# Antibody edits at the interface with an NfeD-like domain

The target is the NfeD-like C-terminal domain-containing protein from Mycobacteriales, and the binder is an antibody Fv. Nothing here is measured in a lab: structures and outcomes alike come from computer prediction.

Target sequence: MTDPVQGLTGTISTPIRGAGALGEVLVAIRGGTELYIARATEPIEVGATVLIVAVHPGRIVDVVPWIPLTSE

Starting design: VH: QVQLVESGPEMRKPGESLKISCKTSGYNFPYLAIAWVRQLPGKGLQWMGIIIFFIRLARYHPSVQGHVTMSTDSSLTTAYLQWSSLKASDTGIYYCARVVMFEGDHHVFDSWGQGTLVTVSS VL: DIQLTQSPDSLAVSLGERATINCKSSQSLVHFLYNKNSLAWYQHKSGQPPKLLFFWASNRVSGVSDRFSGSGSGTDFTLTIDNLQAEDVALYYCQHEFNFEFNFGQGTKLEIK

Computed backbone of the complex, before any changes:
Amino acid sequence: MTDPVQGLTGTISTPIRGAGALGEVLVAIRGGTELYIARATEPIEVGATVLIVAVHPGRIVDVVPWIPLTSE
Amino acid sequence: QVQLVESGPEMRKPGESLKISCKTSGYNFPYLAIAWVRQLPGKGLQWMGIIIFFIRLARYHPSVQGHVTMSTDSSLTTAYLQWSSLKASDTGIYYCARVVMFEGDHHVFDSWGQGTLVTVSS
Amino acid sequence: DIQLTQSPDSLAVSLGERATINCKSSQSLVHFLYNKNSLAWYQHKSGQPPKLLFFWASNRVSGVSDRFSGSGSGTDFTLTIDNLQAEDVALYYCQHEFNFEFNFGQGTKLEIK
């Protein structure tokens, strides 16, 4: 059974400075938002959209930049 | 240029298994997500779930959770929707659609397959 | 949990006239961070797959005729088709997305009177 937030997107609210540094991500979940401690292998700026690829104990998530093609 | 080509029409009896496919082409990016949307007789469009190819993760609408399985192939080019035991109420048209994100955080379906008719009857 | 209710269920409009389709949500669709309405519109013609018309309620997708417009905010949204053409005969759906959970309205059937 997958963790409730794995595979969701979120928005970086505290930047991740690089591998080994922690940031924060806001995840919109039914009826509200939840804050998670975020890790990544690369720097990610505040406001960037990320995909949650793994969930760990202590409300820690691994994230990657979420950049699907957008058509206008 | 993106194309989603679904497998052909299927006829089955209740209790039988079925796996239909949605092959993507003309597109190469690091993240692909495919949604499945069905239209049952006399009903509108109903979202069934989404599969995120990169992490091979599916999330389901509660109405089909446990009834269907979404998956992808090893080359991450084809999405599958499958039933281990079909019901007559599964009769309908099944679409796959590419999920894209507009302007920060609005996900929509911008490209659709042609639809697969699934008929389940005694 | 969000329900989208379209009205009317069907309508018939004369060629060259204006068609108006409404979509009402059970809760506000304003995105908490971007302050835009997470609502899309789709056209579904007989024998074809659905086609995306609008995102963020009012942003027209490239290639969609300027006869179409999307408007509204909060819980009430409208799709308007001016100068109705025969090719506009279709089912129309509003759709809301909440973090990869998608909901469609029940659809509105548009016919030529």

Numbering is sequential along each chain. Binder residues are marked VH or VL, and all others belong to the target. CDR-H1 and CDR-H3 cover the target's tail around W66 and L69, CDR-H2 meets the stretch around Q6, and the VL loops lie against T9 and A28. The starting design is the first lead, and each design is built on and compared with the current lead.

## The periphery and the CDR loops

Design 1 changes S to T at position 62 of VL, where serine grazes E72. Predicted binding is unchanged, and the edit is not kept. Threonine makes no stable target contact, suggesting that this edge contributes little.

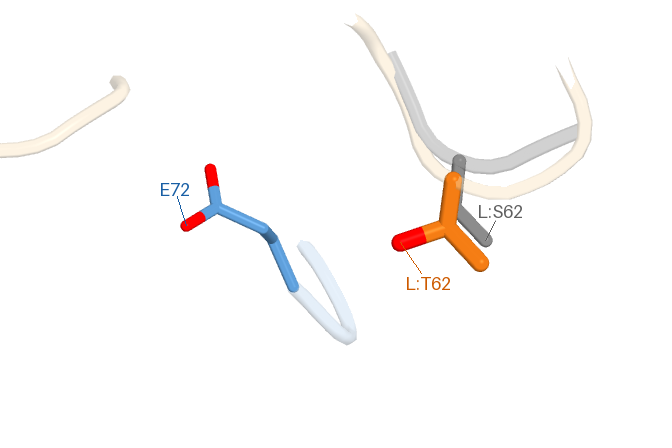
VL S to T at position 62 near target E72, with the old side chain gray, the new one orange and target residues blue. Only one of the repeated predictions is pictured each time, with dashes for its possible hydrogen bonds; the discussion ignores those that don't recur across predictions.

Design 2 combines I to L at position 52, R to Q at position 59 and R to K at position 98 of VH with F to Y at position 98 of VL. VH I52 packs against G7 and L51, VH R59 hydrogen-bonds to the Q6 backbone and touches L8, and VH R98 brushes L69 and S71. VL F98 rests on A28, I29 and R30. The design is predicted to bind worse and is dropped. It cannot be placed reliably on the target, and no single edit can be blamed.

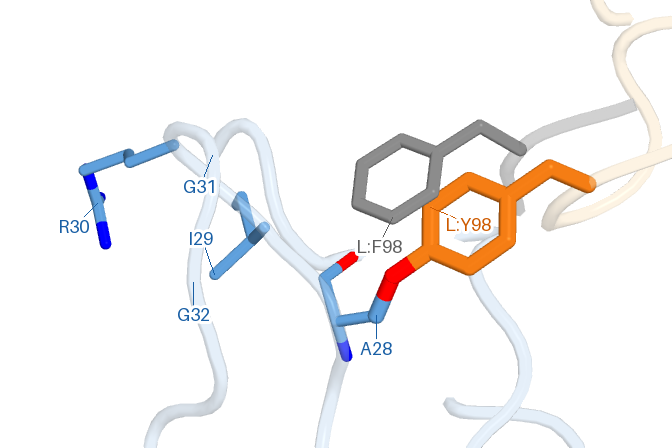
VL F to Y at position 98, with target A28 through G32.

Design 3 makes L to K at position 57 of VH, plus F to A at position 32, F to W at position 55 and F to Y at position 100 of VL. VH L57 contacts T2 and Q6, VL F32 covers A28 and T33, VL F55 grazes E72, and VL F100 meets G7, T9 and W66. Predicted binding is greatly reduced, so the lead stands. No dependable pose emerges, perhaps because several nonpolar contacts are disturbed together.

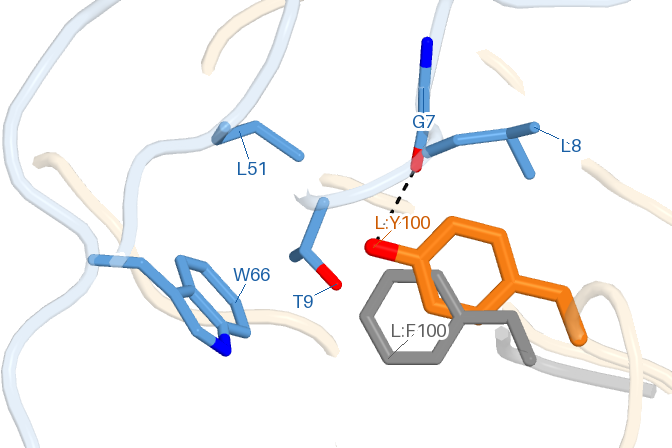
VL F to Y at position 100, with target G7, T9, L51 and W66.

## The VH loops around W66 and Q6

Design 4 changes M to R at position 101 of VH, where methionine lies against T49, W66 and P68. Predicted binding is improved, and this becomes the current lead. Arginine retains that packing and hydrogen-bonds to T49 and the W66 backbone, while its own backbone pairs with that of L69. Its long stem probably stands in for methionine while its tip adds polar anchoring. Elsewhere, VL Y34 gains a hydrogen bond to T11 and VH Y27 leaves L69.

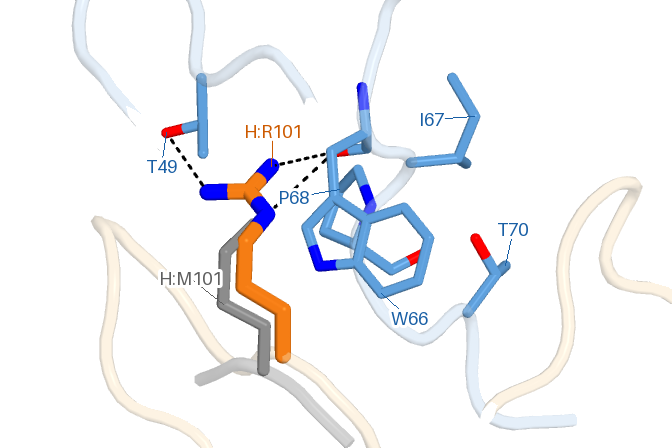
VH M to R at position 101, with target T49, W66 and P68.

Design 5 makes A to V at position 33 of VH, where alanine only just reaches W66. It is predicted to bind better and takes the lead. Valine and VH H107 now both pack against W66, so the extra methyl groups probably fill space beside the indole ring.

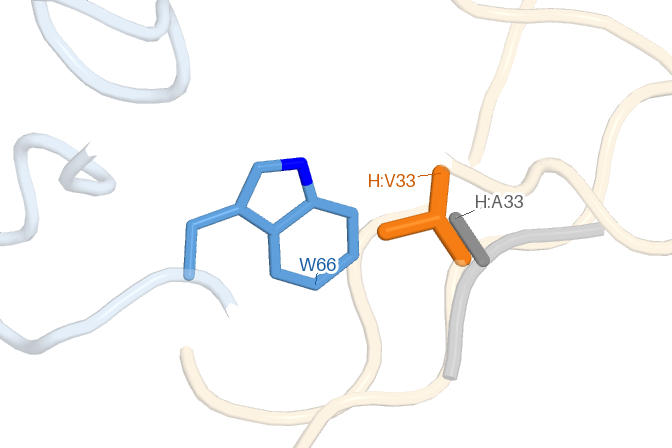
VH A to V at position 33, with target W66.

Design 6 changes L to Y at position 57 of VH, which rests on Q6 in the current lead. Predicted binding is sharply reduced, and leucine stays. Tyrosine touches Q6 and G7, while a salt bridge between VL E101 and R30 disappears. The bulky ring may shift how the antibody sits.

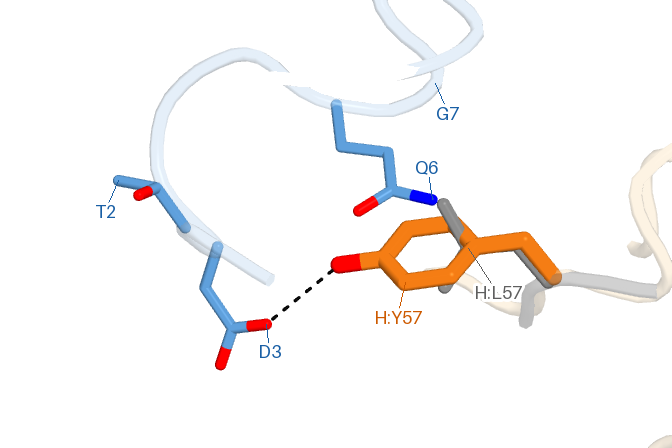
VH L to Y at position 57, with target T2, Q6 and G7.

Design 7 makes E to F at position 103 of VH, where glutamate skims E72. Predicted binding holds level, and the edit is left behind. Phenylalanine finds no lasting partner, so this position probably lies outside the main contact surface.

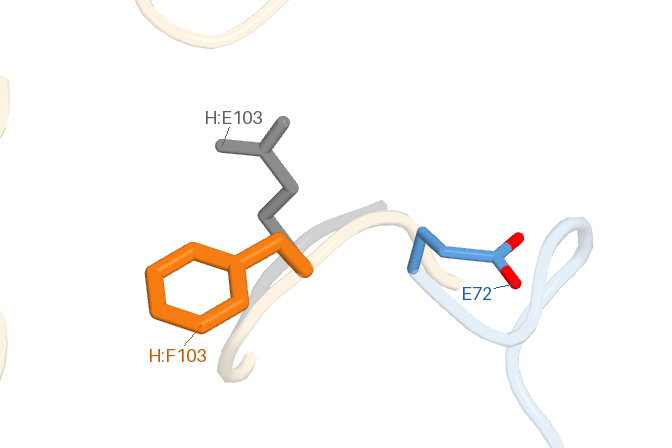
VH E to F at position 103, with target E72.

Design 8 combines Y to L at position 31, F to M at position 102 and E to D at position 103 of VH with Y to H at position 34 of VL. VH Y31 contacts W66, VH F102 contacts T70, VH E103 skims E72, and VL Y34 lightly touches T11, G47 and T49. Predicted binding is improved, and all four edits carry forward. VH L31 stays on W66, VH M102 packs against L69, VH D103 brushes P68, and VL H34 has no stable contact. VH G104 loses its backbone hydrogen bond to T49. Nonpolar packing along the tail may help, but the gain belongs to the group.

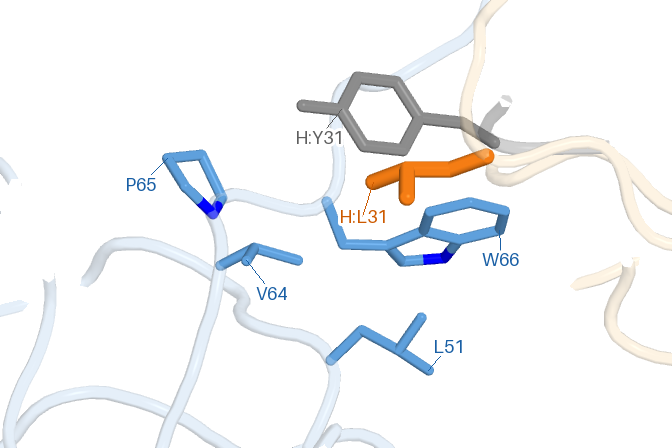
VH Y to L at position 31, with target L51, V64, P65 and W66.

Design 9 changes H to W at position 107 of VH, where histidine both packs against and hydrogen-bonds to W66. It is predicted to bind far worse and is discarded. No reliable complex is modelled, possibly because the larger ring cannot fit there.

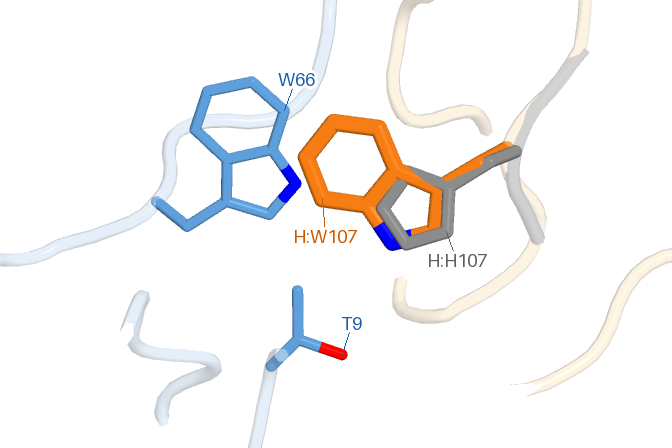
VH H to W at position 107, laid onto the earlier pose, with target T9 and W66.

Design 10 makes four VH edits: P to T at position 30, L to Y at position 31, L to F at position 57 and F to L at position 109. VH L31 touches W66 and VH L57 touches T2 and Q6, while the other two have no stable target contact. Predicted binding is reduced, leaving the lead in place. VH Y31 reaches V64 and W66, VH F57 trades T2 for G7, and VL D1 loses a salt bridge to R30. The ring at position 57 is a plausible cause, given design 6, but is not isolated.

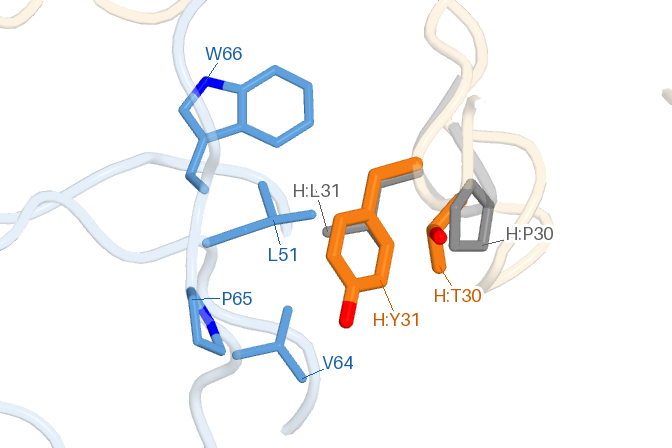
VH L to Y at position 31 and P to T at position 30, with target V64, P65 and W66.

Design 11 makes H to Y at position 107 of VH, again replacing the histidine bonded to W66. Predicted binding is much reduced, and histidine stays. Tyrosine packs against W66 without the hydrogen bond. VH D105 gains a hydrogen bond to T49, but VL F98 leaves I29 and R30, and the VL D1 salt bridge breaks. With design 9, this suggests that the site needs histidine's compact, polar ring.

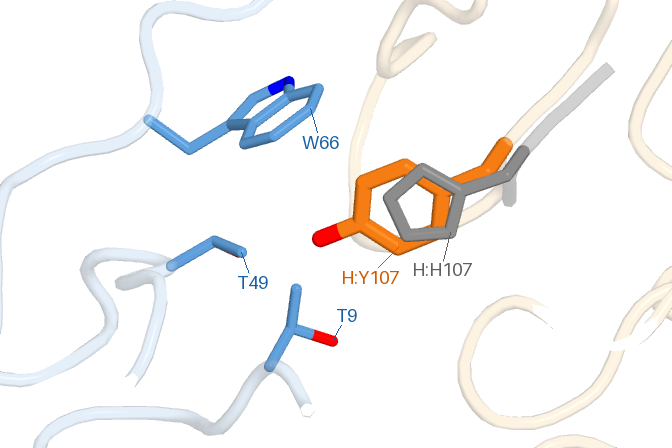
VH H to Y at position 107, with target T9, T49 and W66.

## CDR-L3 and the surrounding contacts

Design 12 changes only F to Y at position 98 of VL, whose ring lies on A28, I29 and R30. It is predicted to bind better and becomes the current lead. Tyrosine packs against A28, I29 and G31 and hydrogen-bonds to the backbone of I29, G31 and G32. VL N99 and VL F100 gain packing, although the VL D1 salt bridge is lost. The hydroxyl probably suits the exposed backbone of this glycine-rich turn. The loss in design 2 therefore likely comes from its VH edits, though the background differs.

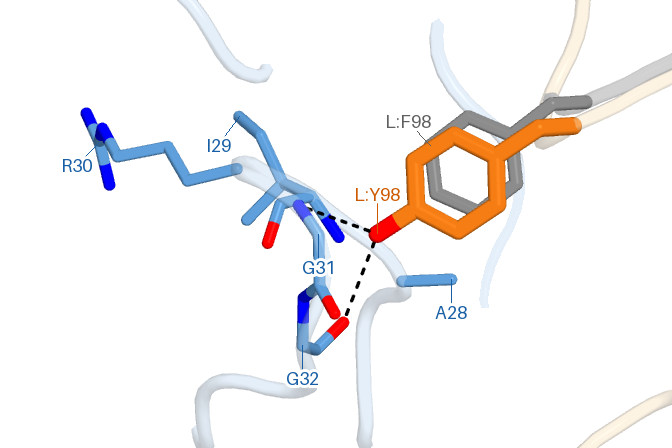
VL F to Y at position 98, with target A28 through G32.

Design 13 makes L to N at position 57 of VH, where leucine contacts T2 and Q6. Predicted binding is greatly reduced, and the edit is dropped. Asparagine only grazes Q6 and G7, VH R59 loses its bond to Q6, and VL F100 leaves L8 and L51. Since every replacement accompanies a loss, both leucine's shape and its nonpolar character probably matter.

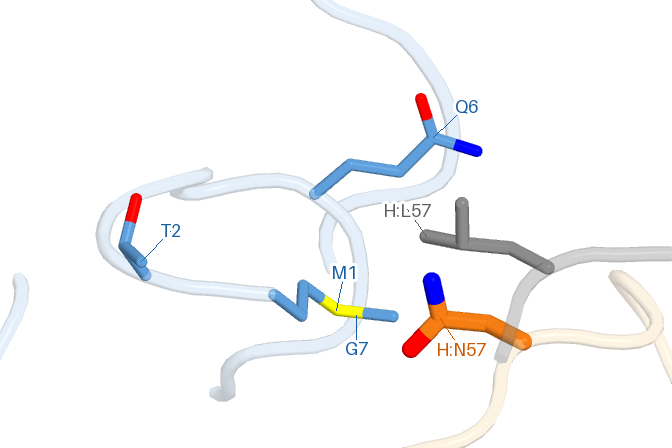
VH L to N at position 57, with target T2, Q6 and G7.

Design 14 combines R to G at position 101 of VH with Y to T at position 98, N to I at position 99 and F to L at position 100 of VL. VH R101 anchors the tail, VL Y98 holds the turn, VL N99 hydrogen-bonds to T9 and A28, and VL F100 packs against G7 through T9, L51 and W66. The design is predicted to bind far worse and is not kept. It has no trustworthy pose, probably because hydrogen bonds and packing are removed together.

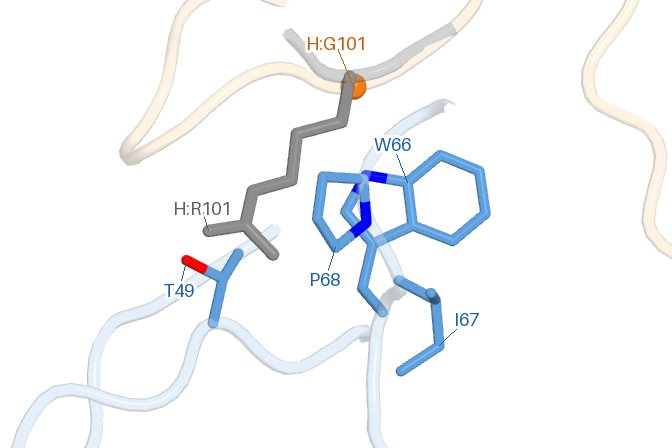
VH R to G at position 101, laid onto the earlier pose, with target T49, W66 and P68.

Design 15 changes S to M at position 62 of VL, the serine that grazes E72. Predicted binding is essentially unchanged, so the lead stands. VH D105 gains a hydrogen bond to T9, but methionine makes no stable contact, again suggesting a peripheral position.

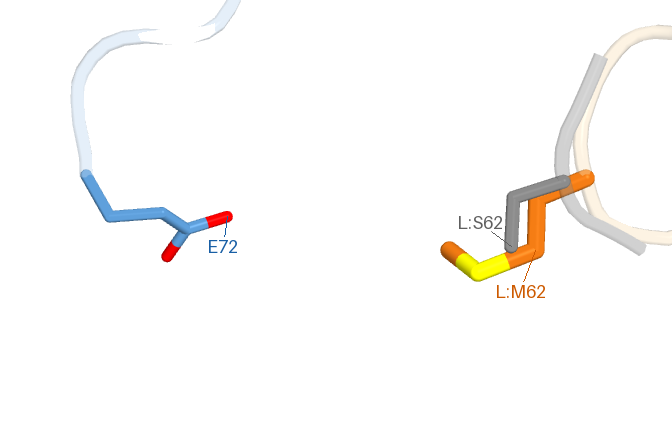
VL S to M at position 62, with target E72.

## The complex as a whole

Design 12 is the best overall, carrying the edits of designs 4, 5 and 8 along with its own. It is predicted to bind far better than the start, with a confidently modelled interface.

Final design: VH: QVQLVESGPEMRKPGESLKISCKTSGYNFPLLVIAWVRQLPGKGLQWMGIIIFFIRLARYHPSVQGHVTMSTDSSLTTAYLQWSSLKASDTGIYYCARVVRMDGDHHVFDSWGQGTLVTVSS VL: DIQLTQSPDSLAVSLGERATINCKSSQSLVHFLHNKNSLAWYQHKSGQPPKLLFFWASNRVSGVSDRFSGSGSGTDFTLTIDNLQAEDVALYYCQHEYNFEFNFGQGTKLEIK

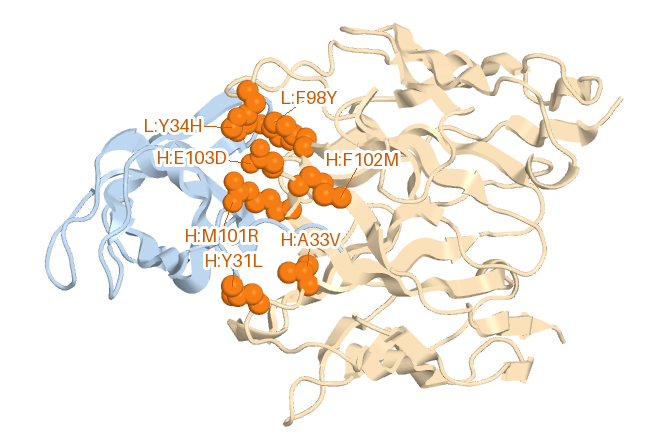
The final complex, with the target pale blue, the binder pale orange and side chains that differ from the start as orange spheres.

The predictions favor surrounding target W66 with valine at VH 33, histidine at VH 107 and arginine at VH 101, which also bonds to T49. They favor tyrosine at VL 98 for the turn at I29 through G32, and leucine at VH 57 against T2 and Q6. VH L31 and M102 have support only as part of a group. VH R59, VL F32, VL N99 and VL F100 hold their contacts in the final design but are never tested alone.

The predictions disfavor larger rings at VH 107, aromatic or polar replacements at VH 57, and removing several central contacts at once. The single edits near E72, at VL 62 and VH 103, offer no predicted gain.